Mutations in a minibinder modelled against Fusarium solani PMP27

The binder covered a mostly helical, largely hydrophobic surface of peroxisomal membrane protein PMP27 from the Fusarium solani species complex. Leucine, isoleucine and aromatic side chains lined this surface, interspersed with arginine and asparagine. All structures and binding effects described here were computed, and none should be taken as an experimental result.

Target sequence: MANDTLSLLGCLSAPAGRDKTVRLLHHLAHFYSWYLVRSNGSPSSTAACTLAQKHTAISLKVLRFGSFVFPLKAAVDTASNAKGMAPILRYATIGKHLGIAGYLALDMATLLDLADIRKWDKAATTQREAFRFWAISVLFSIVEQLYTLRRLSLIKIDKGEGEGAVEVKRISRQRSIAKRQLVCDLCDIIVSNAAMGSITLNGGLVGLLGAFSCALNIYGQWKEV

Starting binder sequence: MKKEYIFFLIMLYAVYKETSDDDDEEEVEKFKEYILEMIEKVKKSDPLGQIIIVIIAILKVLQ

In silico complex, binder last:
């Protein structure tokens, strides 16, 4: 009971937990803005929703400011700490972290422009490059999850009958985690390509996909607490 | 994203070659030809098609 309360408080007090909550709100605002335009909603409601979308985006940049160093460290740790790690998994994990690092570095560069504190001519181009790095990181994550699912499939229960119930449960848990992340990644590859302008999609659909991916990620995080 | 997808396909080939045994040189050449074909398809496809091609290539590597 006390450990569960402390675990919940630790999760909610962590910047990562707040990041995901604000990201969910951003995608919901994106969807609702599209809905209001589509349904001929009042101009004041549409403007308020658009501002919410903008301010959640600003909040995300503030929360992530300078955080690109953490993915860089993770990439170096993966490269140095390759104990029996399959080469494809190692390269995919490194690529994922480097893509996230590039995304975060470029994303923070556009903060002052988005906040209307200092406008910058190349801010839109820089933001599109940031989304490109995000899309690349998602590609590497897809490789990571697909490899994990294949490896877990090959292990199976051949050794695990009888007293192997704990091992079966752990394999099933790892499979579920990888499946959830893969679904998130499949959504995110479309969302990131739409965000950088590579794919032209209905704004409501993009908002729904982003919200679904974020909600599924939050659910997975809570399930593991 | 066309150039990035092509680069990613080249990386898939490089990883496949690096993880292959010396005795699998014919399989590596077959995979090289497959990747070159996929690169040509990426050059001719729309963005959604490009994503699909890359995902299929990932599944092929992991086969």
């Amino acid at each position: 009971m006390a450990n569960d309360t402390l675990s919940l408080l630790g999760c909610l007090s962590a910047p990562a937990g707040r990041d995901k909550t604000v990201r969910l709100l951003h995608h919901l605002a994106h969807f609702y803005s599209w809905y209001l335009v589509r349904s001929n909603g009042s101009p004041s409601s549409t403007a308020a929703c658009t501002l919410a979308q903008k301010h959640t985006a600003i909040s995300l940049k503030v929360l992530r400011f300078g955080s690109f160093v953490f993915p860089l460290k993770a990439a170096v740790d993966t490269a140095s700490n390759a104990k029996g790690m399959a080469p494809i998994l190692r390269y995919a994990t490194i690529g994922k972290h480097l893509g996230i690092a590039g995304y975060l570095a470029l994303d923070m560069a556009t903060l002052l422009d988005l906040a209307d504190i200092r406008k910058w001519d190349k801010a839109a181009t820089t933001q599109r490059e940031a989304f490109r790095f995000w899309a690349i990181s998602v590609l590497f994550s897809i490789v990571e999850q697909l490899y994990t699912l294949r490896r877990l499939s090959l292990i199976k229960i051949d050794k695990g009958e009888g007293e192997g119930a704990v091992e079966v449960k752990r394999i099933s848990r790892q499979r579920s985690i990888a499946k959830r992340q893969l679904v998130c990644d499949l959504c995110d590859i479309i969302v990131s390509n739409a965000a950088m302008g590579s794919i032209t999609l209905n704004g409501g659909l993009v908002g729904l996909l982003g919200a679904f991916s974020c909600a599924l990620n939050i659910y997975g995080q809570w399930k593991e607490v | 994203m066309k150039k990035e997808y092509i680069f990613f396909l080249i990386m898939l080939y490089a990883v496949y070659k690096e993880t292959s045994d010396d005795d699998d040189e014919e399989e590596v050449e077959k995979f090289k030809e497959y990747i070159l074909e996929m690169i040509e398809k990426v050059k001719k496809s729309d963005p959604l098609g490009q994503i699909i091609i890359v995902i299929i290539a990932i599944l092929k590597v992991l086969q």

The 63-residue binder approached the target mainly through its first and third helices. Each variant was made from, and compared with, the working design, meaning the best design up to that point. Mutations always refer to the binder.

The pair Y5F and V61L weakened predicted affinity for the target. In the first helix, Y5 had rested against target L139 and hydrogen-bonded to target N193, while V61 in the third helix only grazed target I88. Phenylalanine keeps the ring but lacks the hydroxyl, so loss of that bond was a plausible cause. The variant could not be placed reliably on the target, leaving its contacts unknown, and it was dropped.

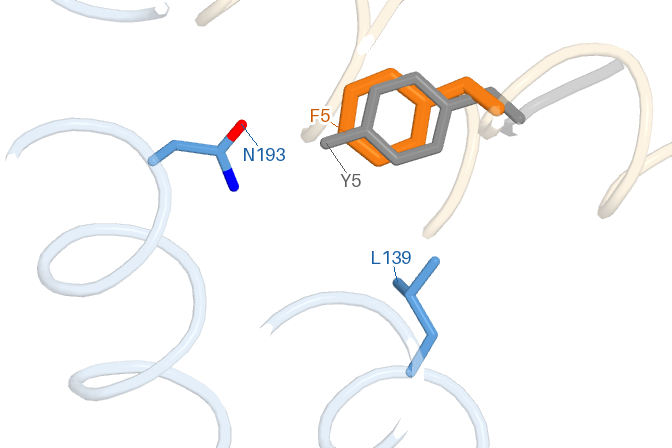
Y5F with target L139 and N193; in the close-ups, old side chains are gray, new ones orange and target residues blue. Each close-up shows one of several predicted models, with close polar atoms joined by dashes; the text follows the consensus of the predictions, so the two can differ.

In the E18M and I58Y variant, modelled recognition of the target was poorer. Binder E18 had leaned on and hydrogen-bonded to target Y91, a bond methionine is ill suited to make. Binder I58 had met target V143, where a bulky tyrosine may have fitted badly. No dependable complex emerged to distinguish these explanations, and neither mutation was kept.

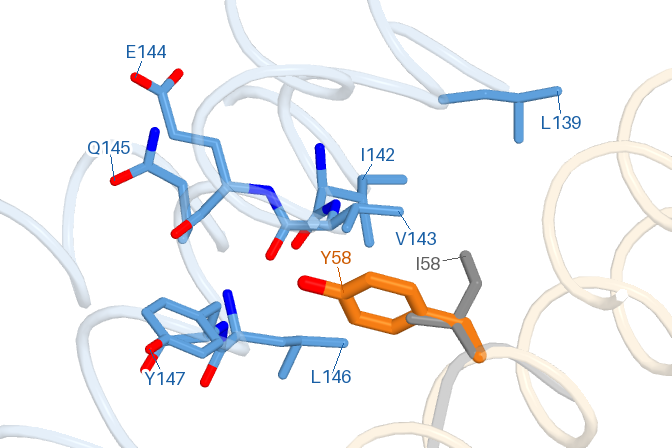
I58Y among target L139, I142, V143, L146 and Y147, with the variant overlaid on the earlier pose.

With M1W and Q63W, the binder was expected to bind less tightly. At the binder's N terminus, M1 had lain across target R132, A135 and M196; at its C terminus, Q63 had only brushed target R150. A rigid indole may not follow a surface as flexible methionine can, but the variant's position was too uncertain to show this. Both were discarded.

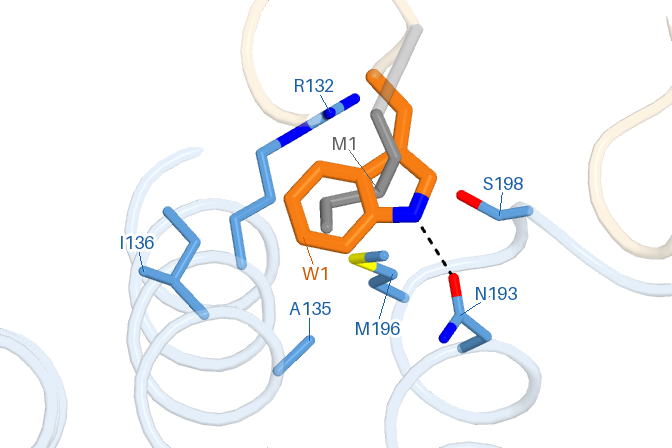
M1W near target R132, A135 and M196.

When L48V and V61I were introduced, predicted binding held about steady. Both third-helix positions went from marginal contact to closer hydrophobic packing, V48 against target I199 and I61 against target I88. Meanwhile, binder E18 lost its packing with target Y91. The gains and the loss may have offset each other, and the working design was unchanged.

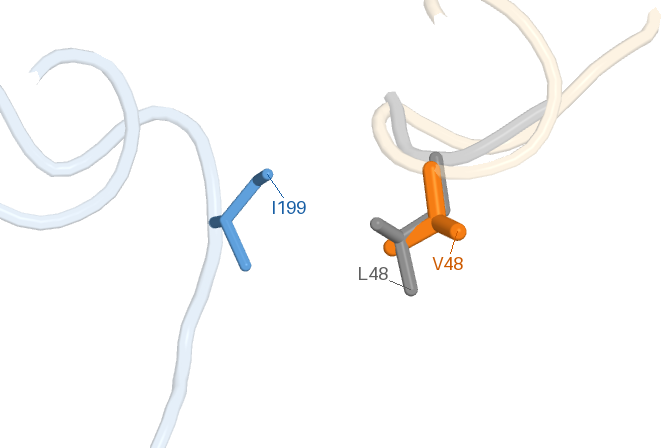
L48V beside target I199.

The binder was next given M1E and E4M, and the computed outcome was a decline in binding. Binder E4 had formed a salt bridge with target R132 and lain against target I136. The exchange removed that charge and put a carboxylate where M1 had covered nonpolar target A135 and M196. Either could have been costly, though no reliable arrangement was obtained. The pair was rejected.

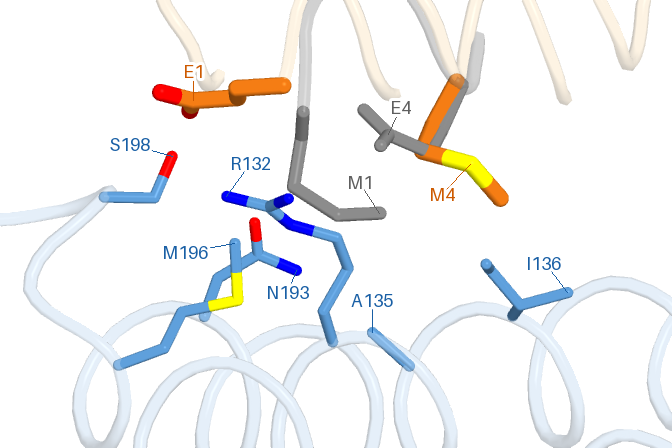
M1E and E4M near target R132, A135, I136 and M196, with the variant overlaid on the earlier pose.

Combining Y5H with F8W lowered predicted affinity. Histidine can form hydrogen bonds but is shorter than tyrosine and might not reach target N193. Binder F8, one turn further along, had sat against target L139 and F140, where tryptophan would need more room. These remained inferences, since the complex was poorly defined, and the variant was set aside.

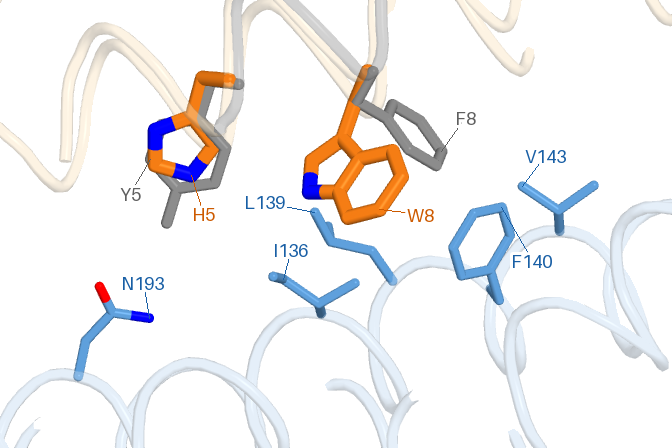
F8W and Y5H near target L139, F140 and N193, with the variant overlaid on the earlier pose.

In the M1H and I58F variant, recognition was predicted to be poorer. Histidine brought a polar ring to the methionine site by target A135 and M196. Phenylalanine, like tyrosine earlier, replaced the branched side chain facing target V143 with a ring. That suggested limited room at position 58, but neither mutation had been tested alone, and this variant had no trustworthy placement. It was not retained.

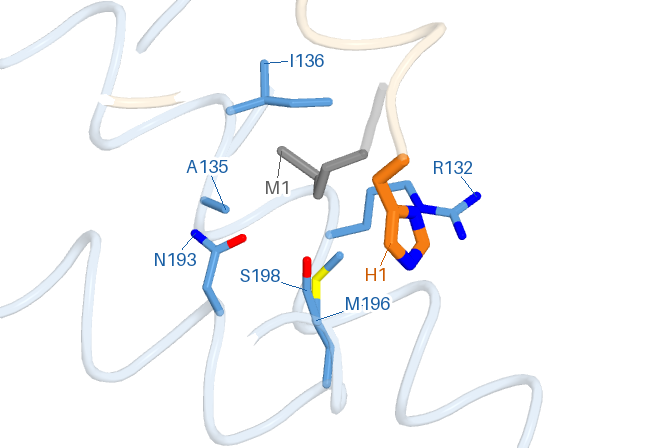
M1H near target R132, A135 and M196, with the variant overlaid on the earlier pose.

With F8W and M11P, looser binding was expected. Binder F8 and M11 had both contacted target F140. Proline lacks the backbone NH that a helix uses for hydrogen bonding, so it may have distorted the first helix as well as shortening a hydrophobic side chain. The model could not settle on a binding position, and the working design stood.

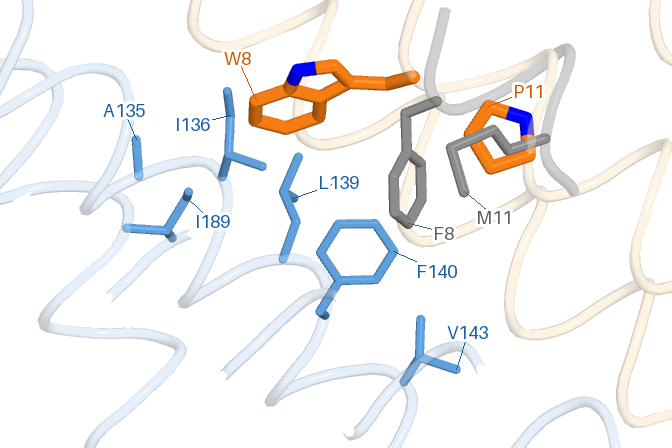
F8W and M11P near target L139, F140 and V143, with the variant overlaid on the earlier pose.

On introducing M1V and I51N, computed binding became weaker. Valine has less reach than the methionine that had spanned target R132, A135 and M196. In the third helix, asparagine replaced an isoleucine resting on target I189, plausibly a poor trade against a hydrocarbon partner. The new contacts could not be determined, and both mutations were dropped.

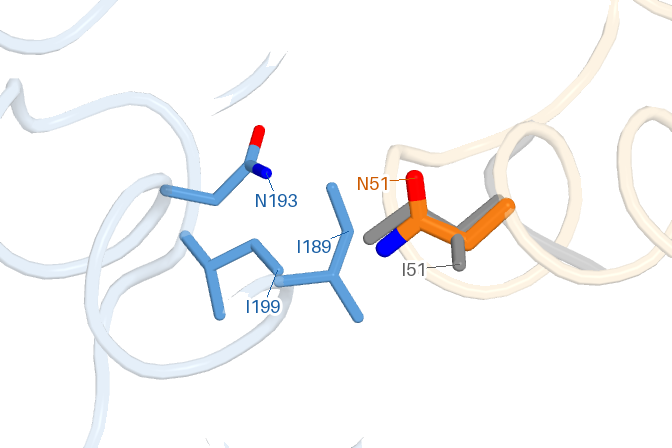
I51N near target I189, N193 and I199, with the variant overlaid on the earlier pose.

Another change, M1E with F8I, brought a predicted decline. This time the binder kept E4, so a negative charge was added near target R132 without one being removed, yet the variant still fell short. Isoleucine preserved hydrophobicity at position 8 but lost the ring that had met target L139 and F140. With no secure model of the complex, the cause stayed open, and the pair was discarded.

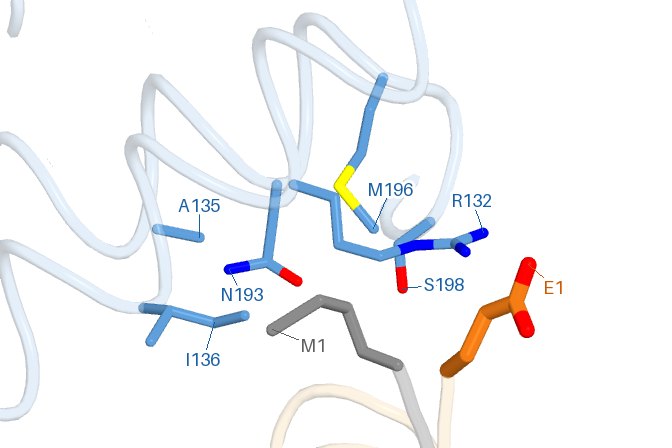
M1E near target R132, A135 and M196, with the variant overlaid on the earlier pose.

The pair F8S and V15L reduced predicted affinity. Small, polar serine could hardly cover target L139 and F140 as phenylalanine had, and leucine added bulk where binder V15 had met target I88 and Y91. The loss of the ring seemed the likelier cause, although the variant could not be positioned with confidence. Neither was carried forward.

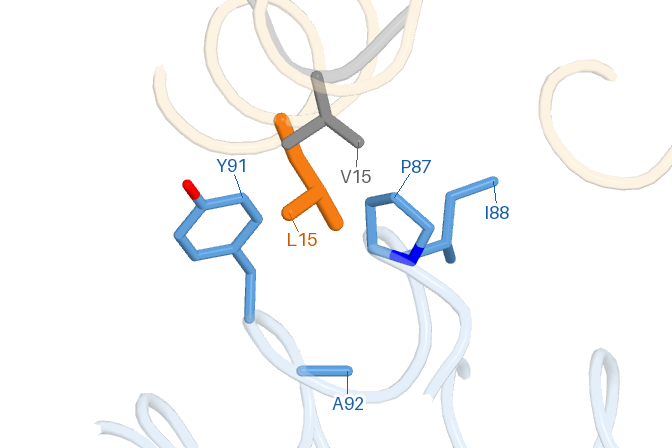
V15L near target P87, I88, Y91 and A92.

In the L59V and V61L variant, modelled recognition was better. Binder L59 had been in close contact with target L146, which the shorter valine only skimmed, and L61 made no steady target contact where V61 had grazed I88. The contacts therefore did not explain the gain. Both mutations entered the working design. V61L was evidently tolerable here, which cast more suspicion on its earlier partner, Y5F.

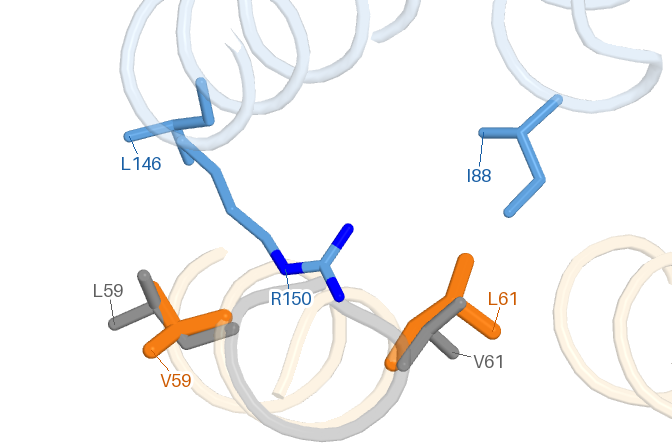
L59V and V61L with target I88, L146 and R150.

With Y5F and P47G, the binder was expected to bind much less tightly than the new working design. The hydroxyl available to target N193 was again removed, together with the third-helix proline that had rested on target S198 in a loop. No reliable complex was found, so the two effects could not be separated. The pair was rejected.

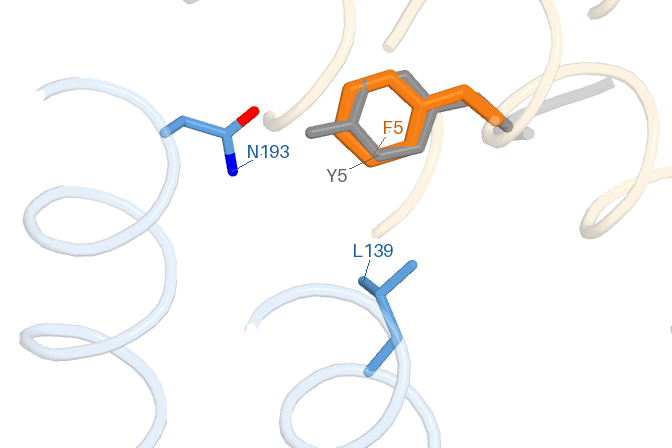
Y5F beside target L139 and N193.

When Y5F was introduced with L48V, predicted binding was far looser. Binder L48 had only brushed target I199, and valine had been accommodated there in an earlier variant. Y5F, by contrast, had now accompanied a decline with three different partners. This pointed to the hydrogen bond with target N193, although the variant's own contacts were unresolved. It was not kept.

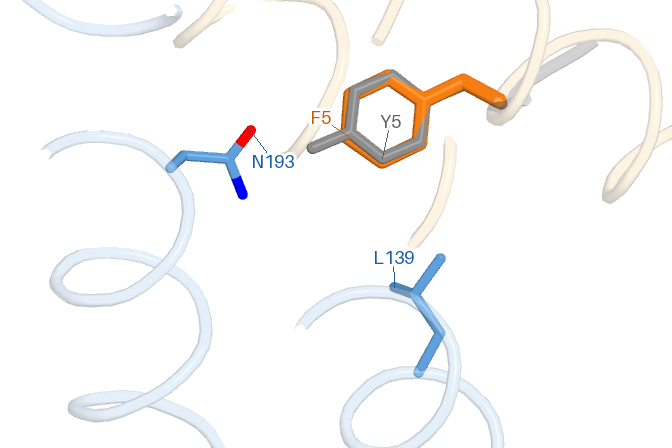
Y5F with target L139 and N193.

The binder was then given M1A and V59A, and the computed result was a large decline. Alanine removed most of the side chain that had lain over target R132, A135 and M196, and further trimmed position 59 beside target L146. Since V59 had made little contact, M1A was the more obvious suspect, but the placement was too uncertain to confirm it. Both were dropped.

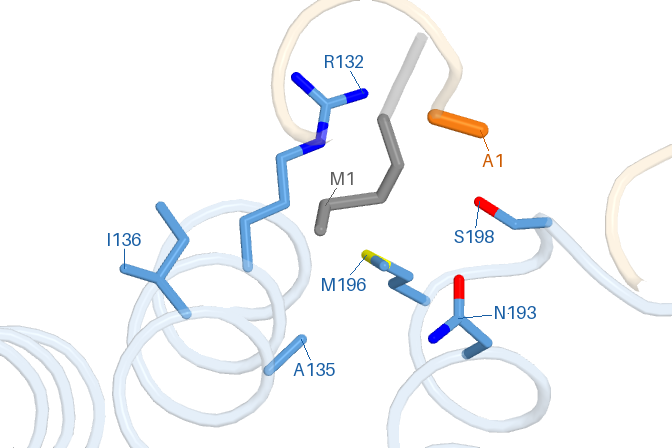
M1A near target R132, A135 and M196.

Together, P47G and L62N greatly improved predicted affinity. Both reduced local contact: G47 only grazed target S198 and I199, whereas proline had rested on S198. Binder L62 had lain against target I88, L146 and Y147, with a backbone hydrogen bond to R150, but N62 merely brushed L146.

The binder also shifted on the target. Its E4, F8 and M11 gained packing with target I136, I142 and I88, respectively, while its M1, F8 and V15 lost packing with target R132, F140 and Y91. Removing the proline and leucine may have allowed a better overall fit, though neither mutation could be credited alone. Both joined the working design.

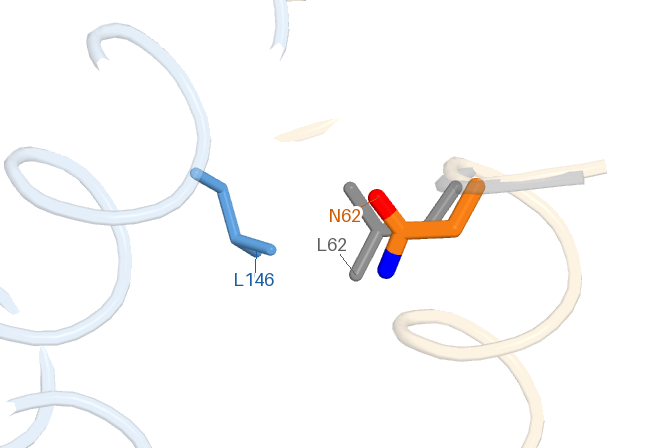
L62N beside target L146, with the old binder overlaid on the new pose.

In the I51V and L61F variant, predicted recognition was essentially intact. In the shifted arrangement, binder I51 had contacted target N193 and I199; valine kept only N193. F61 lay against target L146 and R150 as leucine had, but without the backbone hydrogen bond. Binder V15, S20 and I55 gained contacts with target I88, R150 and I190, respectively, while binder M11 and A14 lost I88. These changes apparently balanced, and the mutations were not adopted.

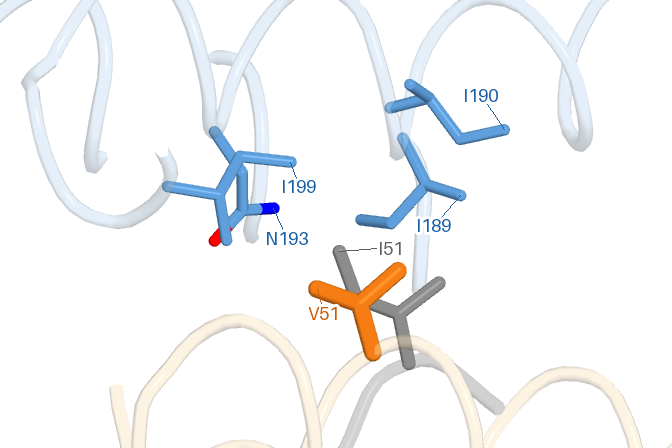
I51V near target I189, I190, N193 and I199.

The best design overall carried P47G, L59V, V61L and L62N. It was predicted to bind far better than the starting design, with a confidently modelled interface.

Final binder sequence: MKKEYIFFLIMLYAVYKETSDDDDEEEVEKFKEYILEMIEKVKKSDGLGQIIIVIIAIVKLNQ

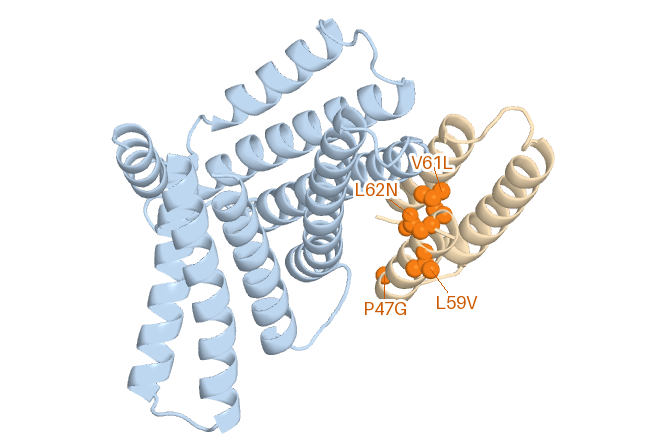
The whole final complex, with the target pale blue, the binder pale orange and the side chains that differ from the start as orange spheres.

The predictions favored a hydrophobic first helix with polar anchors. Binder M1 covered target A135 and M196, F7 met F140, F8 met L139, I142 and V143, and M11 met I88, F140 and V143. Binder A14 and E18 also leaned on target I88, and V15 on Y147. The anchors were an acidic E4 for target R132, a hydroxyl-bearing Y5 for target N193, and T19, which hydrogen-bonded to target R150 as binder Y16 packed against that arginine.

On the third helix, the models favored aliphatic side chains at binder 51, facing target N193 and I199, and at binder 58, facing target I142 and L146. Leucine or phenylalanine suited binder 61 beside target L146 and R150. Glycine at 47, valine at 59 and asparagine at 62 were favored despite making little contact. Because mutations came in pairs, the cautions were tentative, but the predictions argued against replacing binder M1, E4, Y5 or F8, and against proline at 11, a polar residue at 51 or an aromatic ring at 58.